The target is small ribosomal subunit protein uS11, from Bacteria candidate phyla.

Target sequence: MAATKKAKKADKTKTKAKKRTVTTGVATIQSTFNNTIISITDPEGNVLGQGSPARVGYKGARRSTAFAATKAAIEVAERVIKKYGLKEVKVFVKGPGSGRNAAVKGLDSAGLRITMLADRTPIPHNGCRPRKAPRK

Starting nanobody, numbered sequentially along its chain: QVQLQESGGGLVQSGGSLRLSCAASRNILSFRIMGWYRQAPGNQRELVASIAKAGVTNYVDSVKGRFTISRDIAENTVYLQMNSLNPEDTAVYYCKGELSRGLLIYDYWGKGTQVTVSS

Backbone model:
């Protein structure tokens, strides 16, 4: 057996007239102290699915745990894989919560290939007066 | 060193069944995803079925309802149960495992096992 390292070709699906097929998407993980929300879209921003700890049965403070974030990520990944044939995602993470790395690992363990990982968490400027949280 | 060894291929009549096995030299949960691919002469290698670390399965439409991917973690083995075989299933079947390190994906392939379905 030989290991191969390959660049992923992001192209076509074989099946197609009836089902919408989306093989490449964008995952946005919004992590707060209270919750972790995973949104998966196509490249143009249309939502394919959204996952959360509440959707997989977590309540209250347990929704902020890493384990809940992992379960939420697996659940939404499975839905979009089955429904759209999603194969790979670019991942953007936002916010300070402990669930963001766990959600990323959940997406990977569900079978989505992660082609990019970027942190969009705002960083306050040192030496300048603090600003309010960004509008968006 | 990662090794994947397929077995269970052979000649079978149309309508018959085969079970392919892929024995891995390491814990199969170390792979982010494992799967079966096939290649008929003159065609590109195509995905048949996959099973992710978390247990999520996926199948190409032409085999849904006829093929089942499964695994035995204690034996480090992934299976493909193939029922209701037809001549169009004739191909070399390959086991694949994917390891991720950061954003890099490393593919490991078995040598393949021939499946021939006679009419």
């Amino acid at each position: 057996m030989a290991a191969t390292k390959k660049a992923k070709k992001a192209d076509k699906t074989k099946t197609k007239a009836k089902k919408r097929t989306v093989t490449t998407g964008v995952a946005t993980i919004q992590s707060t102290f209270n919750n972790t929300i995973i949104s998966i879209t196509d490249p143009e921003g249309n939502v394919l699915g959204q996952g959360s700890p509440a959707r997989v049965g977590y309540k209250g403070a347990r929704r902020s745990t890493a384990f809940a974030a992992t379960k939420a990520a697996i659940e939404v990944a499975e839905r979009v894989i089955k429904k759209y044939g999603l194969k790979e995602v670019k991942v953007f993470v936002k916010g300070p919560g402990s669930g963001r790395n766990a959600a990323v690992k959940g997406l990977d363990s569900a079978g989505l290939r992660i082609t990019m990982l970027a942190d969009r968490t705002p960083i306050p400027h040192n030496g300048c007066r603090p600003r309010k949280a960004p509008r968006k | 060193q990662v090794q994947l060894q397929e077995s269970g291929g052979g000649l079978v009549q149309s309508g018959g069944s085969l079970r392919l096995s892929c024995a891995a030299s390491r814990n199969i949960l170390s792979f982010r995803i494992m799967g079966w691919y096939r290649q008929a002469p003159g065609n590109q290698r195509e995905l048949v079925a996959s099973i992710a670390k978390a247990g999520v399965t996926n199948y190409v439409d032409s085999v849904k309802g006829r093929f089942t991917i499964s695994r035995d973690i204690a034996e480090n083995t992934v299976y493909l149960q193939m029922n209701s075989l037809n001549p169009e299933d004739t191909a070399v079947y390959y086991c694949k495992g994917e390891l991720s390190r950061g954003l890099l994906i490393y593919d490991y392939w078995g040598k393949g096992t021939q499946v021939t379905v006679s009419s």

Every structure and binding outcome here is a computed prediction, not a measurement.

The first step combines R32N, I33L, K53L and T57I, and computed binding is far weaker. No reliable pose emerges, so only the old contacts can guide us. The binder's R32, in CDR1, forms a salt bridge with target D108 and hydrogen bonds to the backbone of target G111 and L112, while its K53, in CDR2, lies against target S109. Binder I33 and T57 only graze the target. Asparagine cannot keep the salt bridge, a plausible cost, though four simultaneous edits leave the cause open.

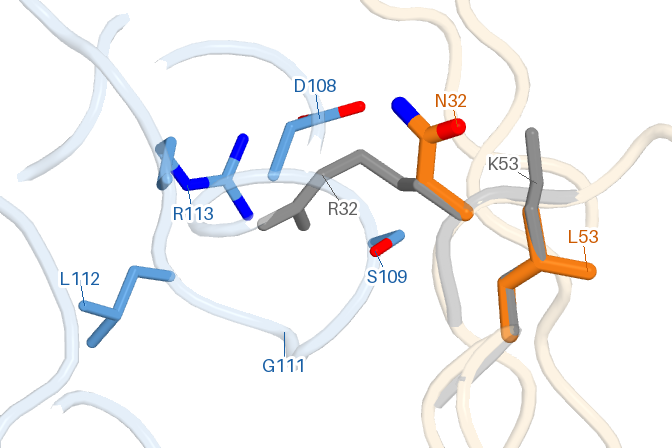
R32N and K53L overlaid on the earlier pose near target D108, S109 and G111, with old side chains gray, new ones orange and target residues blue. These views use one predicted model apiece and draw its polar contacts as dashes; the description keeps to bonds found in a majority of the models.

Adding S100D and L104T to the starting binder's CDR3 should make binding much weaker, and the model cannot place this variant with confidence. Binder L104 has no stable contact to lose, but S100 brushes target D108. An aspartate there may repel that acid, although the two edits are not separated.

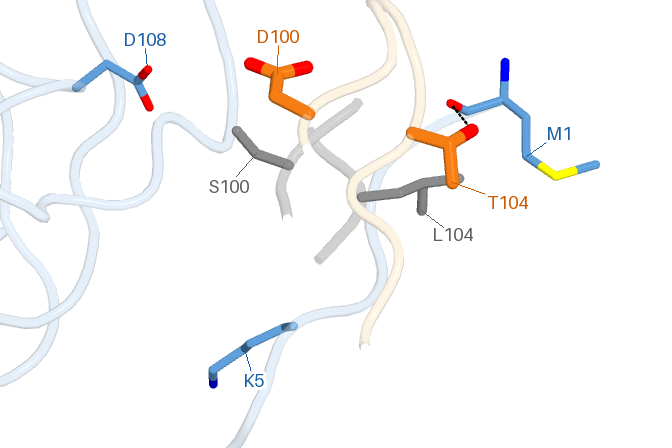
S100D and L104T with target M1, K5 and D108.

With L104W alone, the binder likely ranks far below the baseline, which is still the starting design. Neither leucine nor tryptophan holds a steady contact with the target. Binder R32 stops packing against target D108, so the bulky ring may act indirectly, but the contacts do not explain so large a drop.

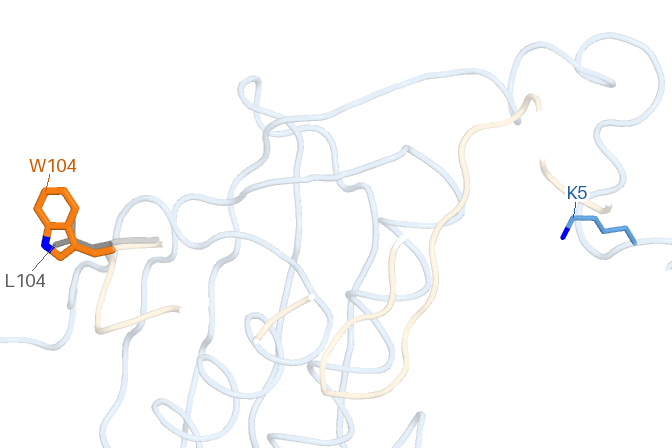
L104W with target K5.

For the variant carrying V56L and Y108T, predicted affinity rises. In CDR2, the binder's valine touches target E78 and A110, whereas the longer leucine lies along a target helix at E78, I81 and K82. It plausibly suits the isoleucine and the nonpolar stems of the charged residues. Binder position 108 has no lasting contact either way. The pose also shifts, bringing binder I33 against target G111 and letting binder S100 hydrogen bond to target D108. Neither edit can take sole credit, and both enter the baseline.

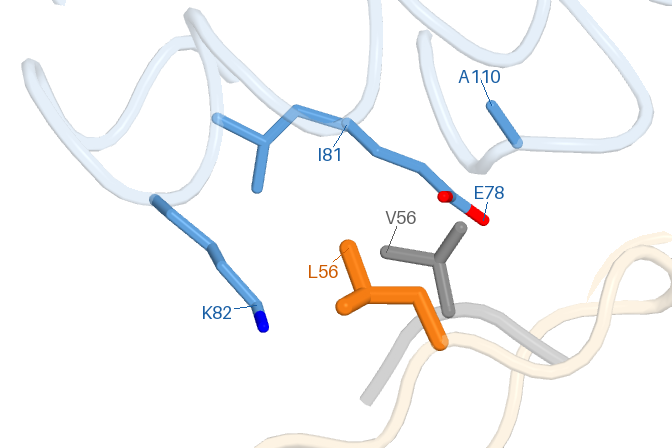
V56L with target E78, I81, K82 and A110.

With R32A, I33Q, A54Y and I105W installed, the design is expected to prove a far inferior binder. It has no dependable pose. Alanine removes R32's salt bridge, and I33Q replaces the residue resting on target G111. Large rings may also crowd the places where binder A54 fits against target I74 and S109 and binder I105 meets target R113. Any of these could contribute.

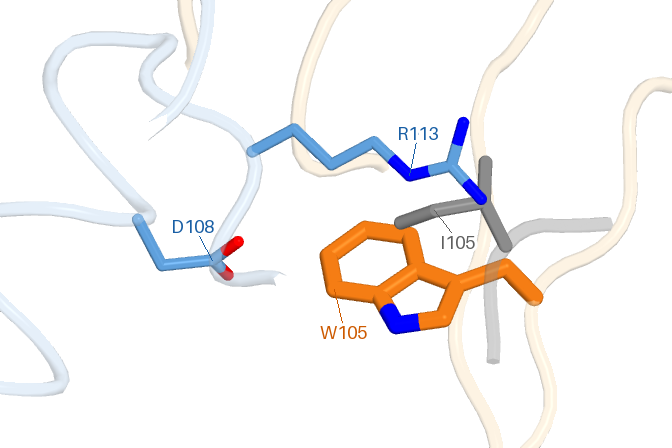
I105W overlaid on the earlier pose, with target D108 and R113.

The model suggests that K53R leaves affinity higher than before. The binder's lysine packs against target S109 and shares a backbone-to-backbone hydrogen bond with it. Arginine keeps both, adds another hydrogen bond to S109 and forms a salt bridge with target D108. The charge is unchanged, so the gain probably comes from arginine's longer reach and its broad guanidinium group, which can engage neighbouring helix residues together. K53R joins the baseline.

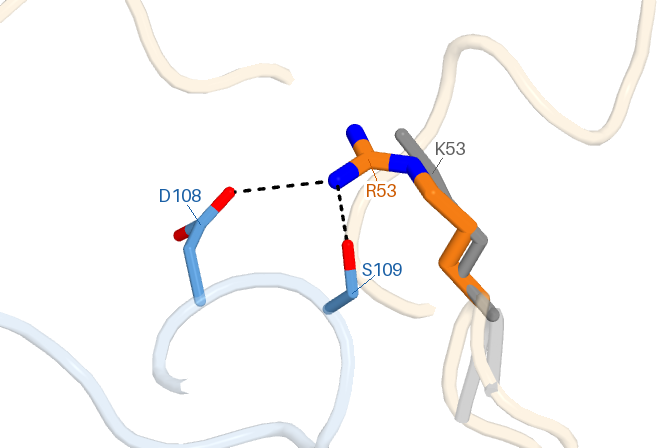
K53R with target D108 and S109.

Next come R32D and L104Q, for which computed binding is far weaker. The complex is too uncertain to show new contacts. Aspartate puts a negative charge where the binder's arginine pairs with target D108, which could turn attraction into repulsion. L104Q cannot be dismissed, however, since position 104 has already proved sensitive without a stable contact.

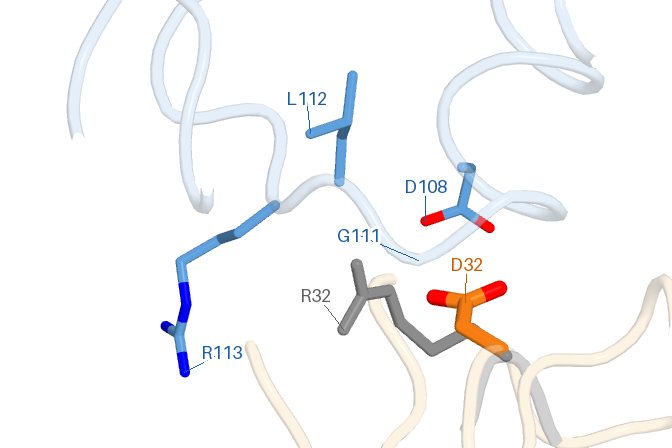
R32D overlaid on the earlier pose, with target D108, G111, L112 and R113.

Adding R32V, R53Q, L56N and R101W should make binding much weaker, and no convincing arrangement is found. The first two edits remove both of the binder's salt bridges to target D108. L56N puts a short polar group where leucine covers target I81 and its helix neighbours. Binder R101 has no persistent contact. The lost charge pairs are a likely cause, but this step cannot apportion the damage.

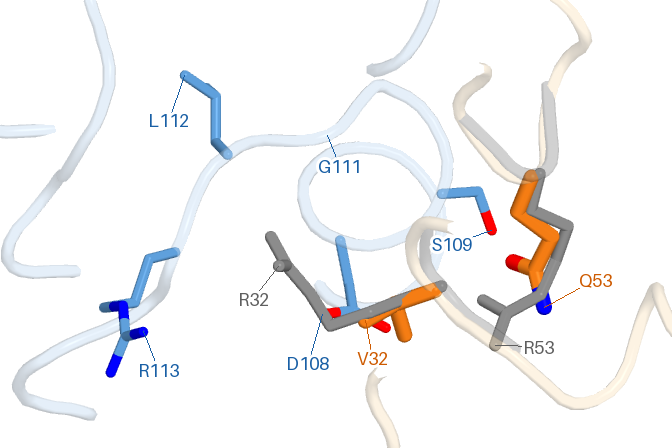
R32V and R53Q overlaid on the earlier pose, with target D108, S109 and R113.

With L103V, the binder likely ranks below the baseline. Leucine at this CDR3 position packs against target I114 in a loop and M116 in the adjoining strand. Valine keeps both and also touches target T115, so the contacts offer no clear reason for the decline. Touching more residues need not mean fitting better, and the edit is set aside.

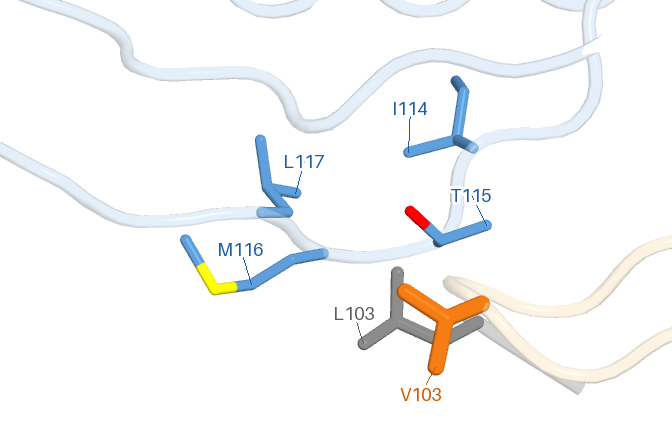
L103V with target I114, T115, M116 and L117.

For the variant combining N58Q, L103V, I105T and T108Y, predicted affinity rises. Binder Q58 just reaches target I81 and K87, where asparagine has no steady contact. V103 rests on target T115 and M116, giving up I114. Binder position 105 grazes target R113 before and after, and the restored tyrosine at binder 108 still has no stable partner.

Elsewhere, binder R32 now packs against target G111 and R113, close to the latter's positive charge, while losing its hydrogen bond to G111. Binder I33 also comes away from G111. Since L103V alone is unfavorable, the gain presumably depends on the other edits or on the combination. All four are carried into the baseline.

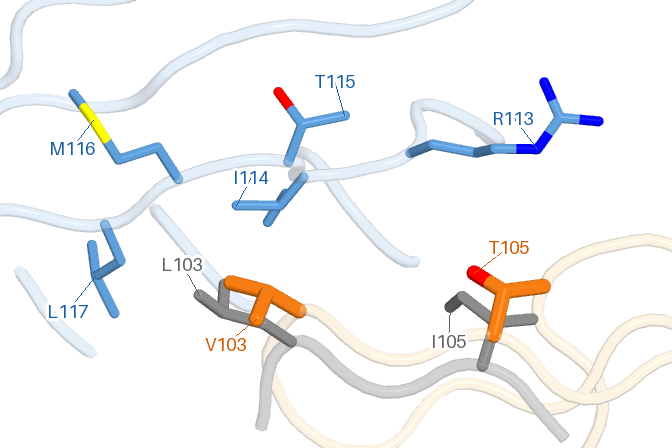
L103V and I105T with target R113, I114, T115 and M116.

With I33T installed, the design is expected to prove a roughly equivalent binder. The isoleucine has no steady contact in this baseline, and threonine only skims target G111. Exchanging one branched side chain for a more polar one seems to matter little at this edge of the interface. The baseline keeps I33.

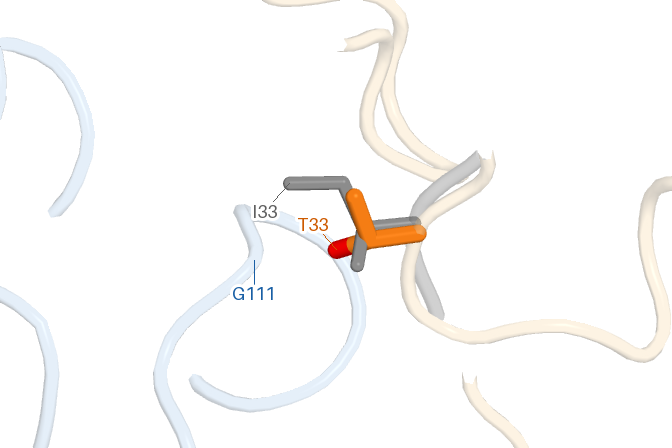
I33T with target G111.

The model suggests that R32D on its own leaves affinity far lower than before. The binder's arginine lies against target D108, G111 and R113 and is salt-bridged to D108, while the aspartate variant has no trustworthy pose. An acid might have seemed a good partner for target R113, but it is much shorter and would also face D108. This edit alone is enough for a large predicted loss.

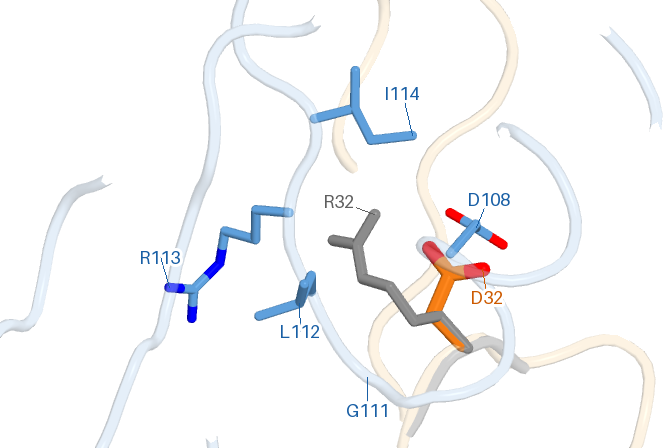
R32D overlaid on the earlier pose, with target D108, G111, R113 and I114.

For R32N alone, computed binding is far weaker, again without a credible pose. Asparagine is neutral and can form hydrogen bonds, so repulsion from target D108 cannot be the whole explanation at binder position 32. The shared loss of arginine's positive charge and length fits both substitutions better.

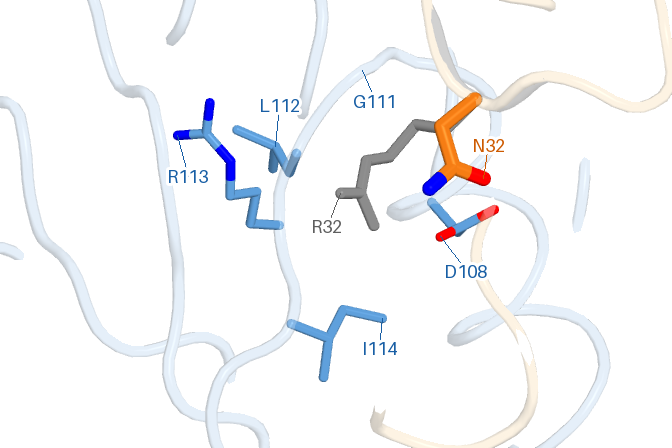
R32N overlaid on the earlier pose, with target D108, G111, L112 and R113.

Adding R32Y, L56H, S100Y and T105D should make binding much weaker. The model settles on no reliable complex. The tyrosines replace binder R32's salt bridge and binder S100's hydrogen bond, both made to target D108. Histidine is a more polar cover than leucine for the target helix around I81. Binder D105 could in principle pair with target R113, but any such benefit is hidden among the other changes.

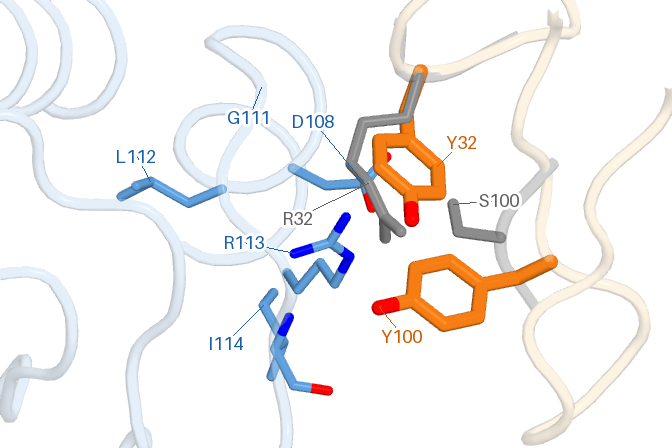
R32Y and S100Y overlaid on the earlier pose, with target D108, G111 and R113.

With R32I, the binder likely ranks far below the baseline, and its placement is again uncertain. Isoleucine offers nonpolar surface but no charge to pair with target D108. Acidic, neutral polar and hydrophobic replacements have now each done badly alone, which suggests that this site needs arginine's combination of reach and charge.

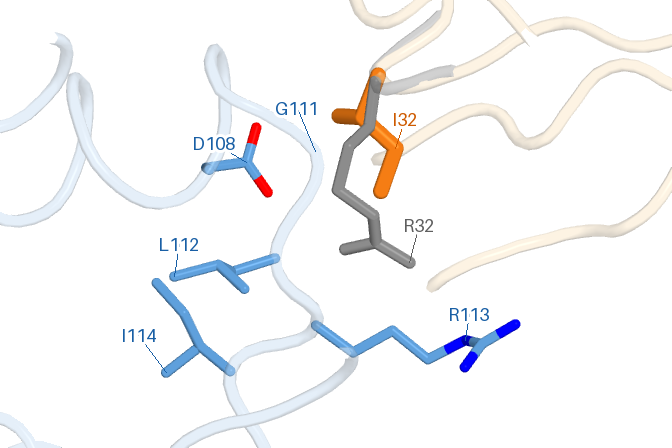
R32I overlaid on the earlier pose, with target D108, G111, R113 and I114.

The best design overall differs from the start by K53R, V56L, N58Q, L103V and I105T. It is predicted to bind far better, with a confidently modelled interface.

Its sequence is: QVQLQESGGGLVQSGGSLRLSCAASRNILSFRIMGWYRQAPGNQRELVASIARAGLTQYVDSVKGRFTISRDIAENTVYLQMNSLNPEDTAVYYCKGELSRGVLTYDYWGKGTQVTVSS

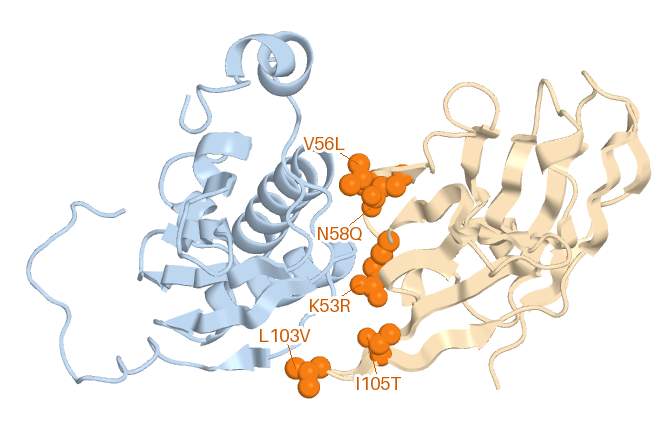
The whole final complex, with the target pale blue, the binder pale orange and side chains that differ from the start as orange spheres.

The predictions favor a binder organized around target D108, with arginines at binder positions 32 and 53 forming salt bridges to it and a small serine at 100 supplying a hydrogen bond. Beside them, binder R53 and A54 make backbone hydrogen bonds to target S109, and the small A52 and A54 fit against target A110 and I74, respectively. Binder E98 pairs with target R113, although edits never test that pairing.

The modelled interface also favors aliphatic side chains on its flanks: leucine at binder 56 along target E78, I81 and K82, and leucine or valine at 103 against target M116, with the choice apparently depending on the surrounding residues. Binder position 33 tolerates threonine. The predictions argue most strongly against replacing R32, and also against tryptophan at binder 104. With less certainty, because these edits only appear in combinations, they discourage an acid at 100, polar residues at 56 and bulky rings at 54, 100 or 105.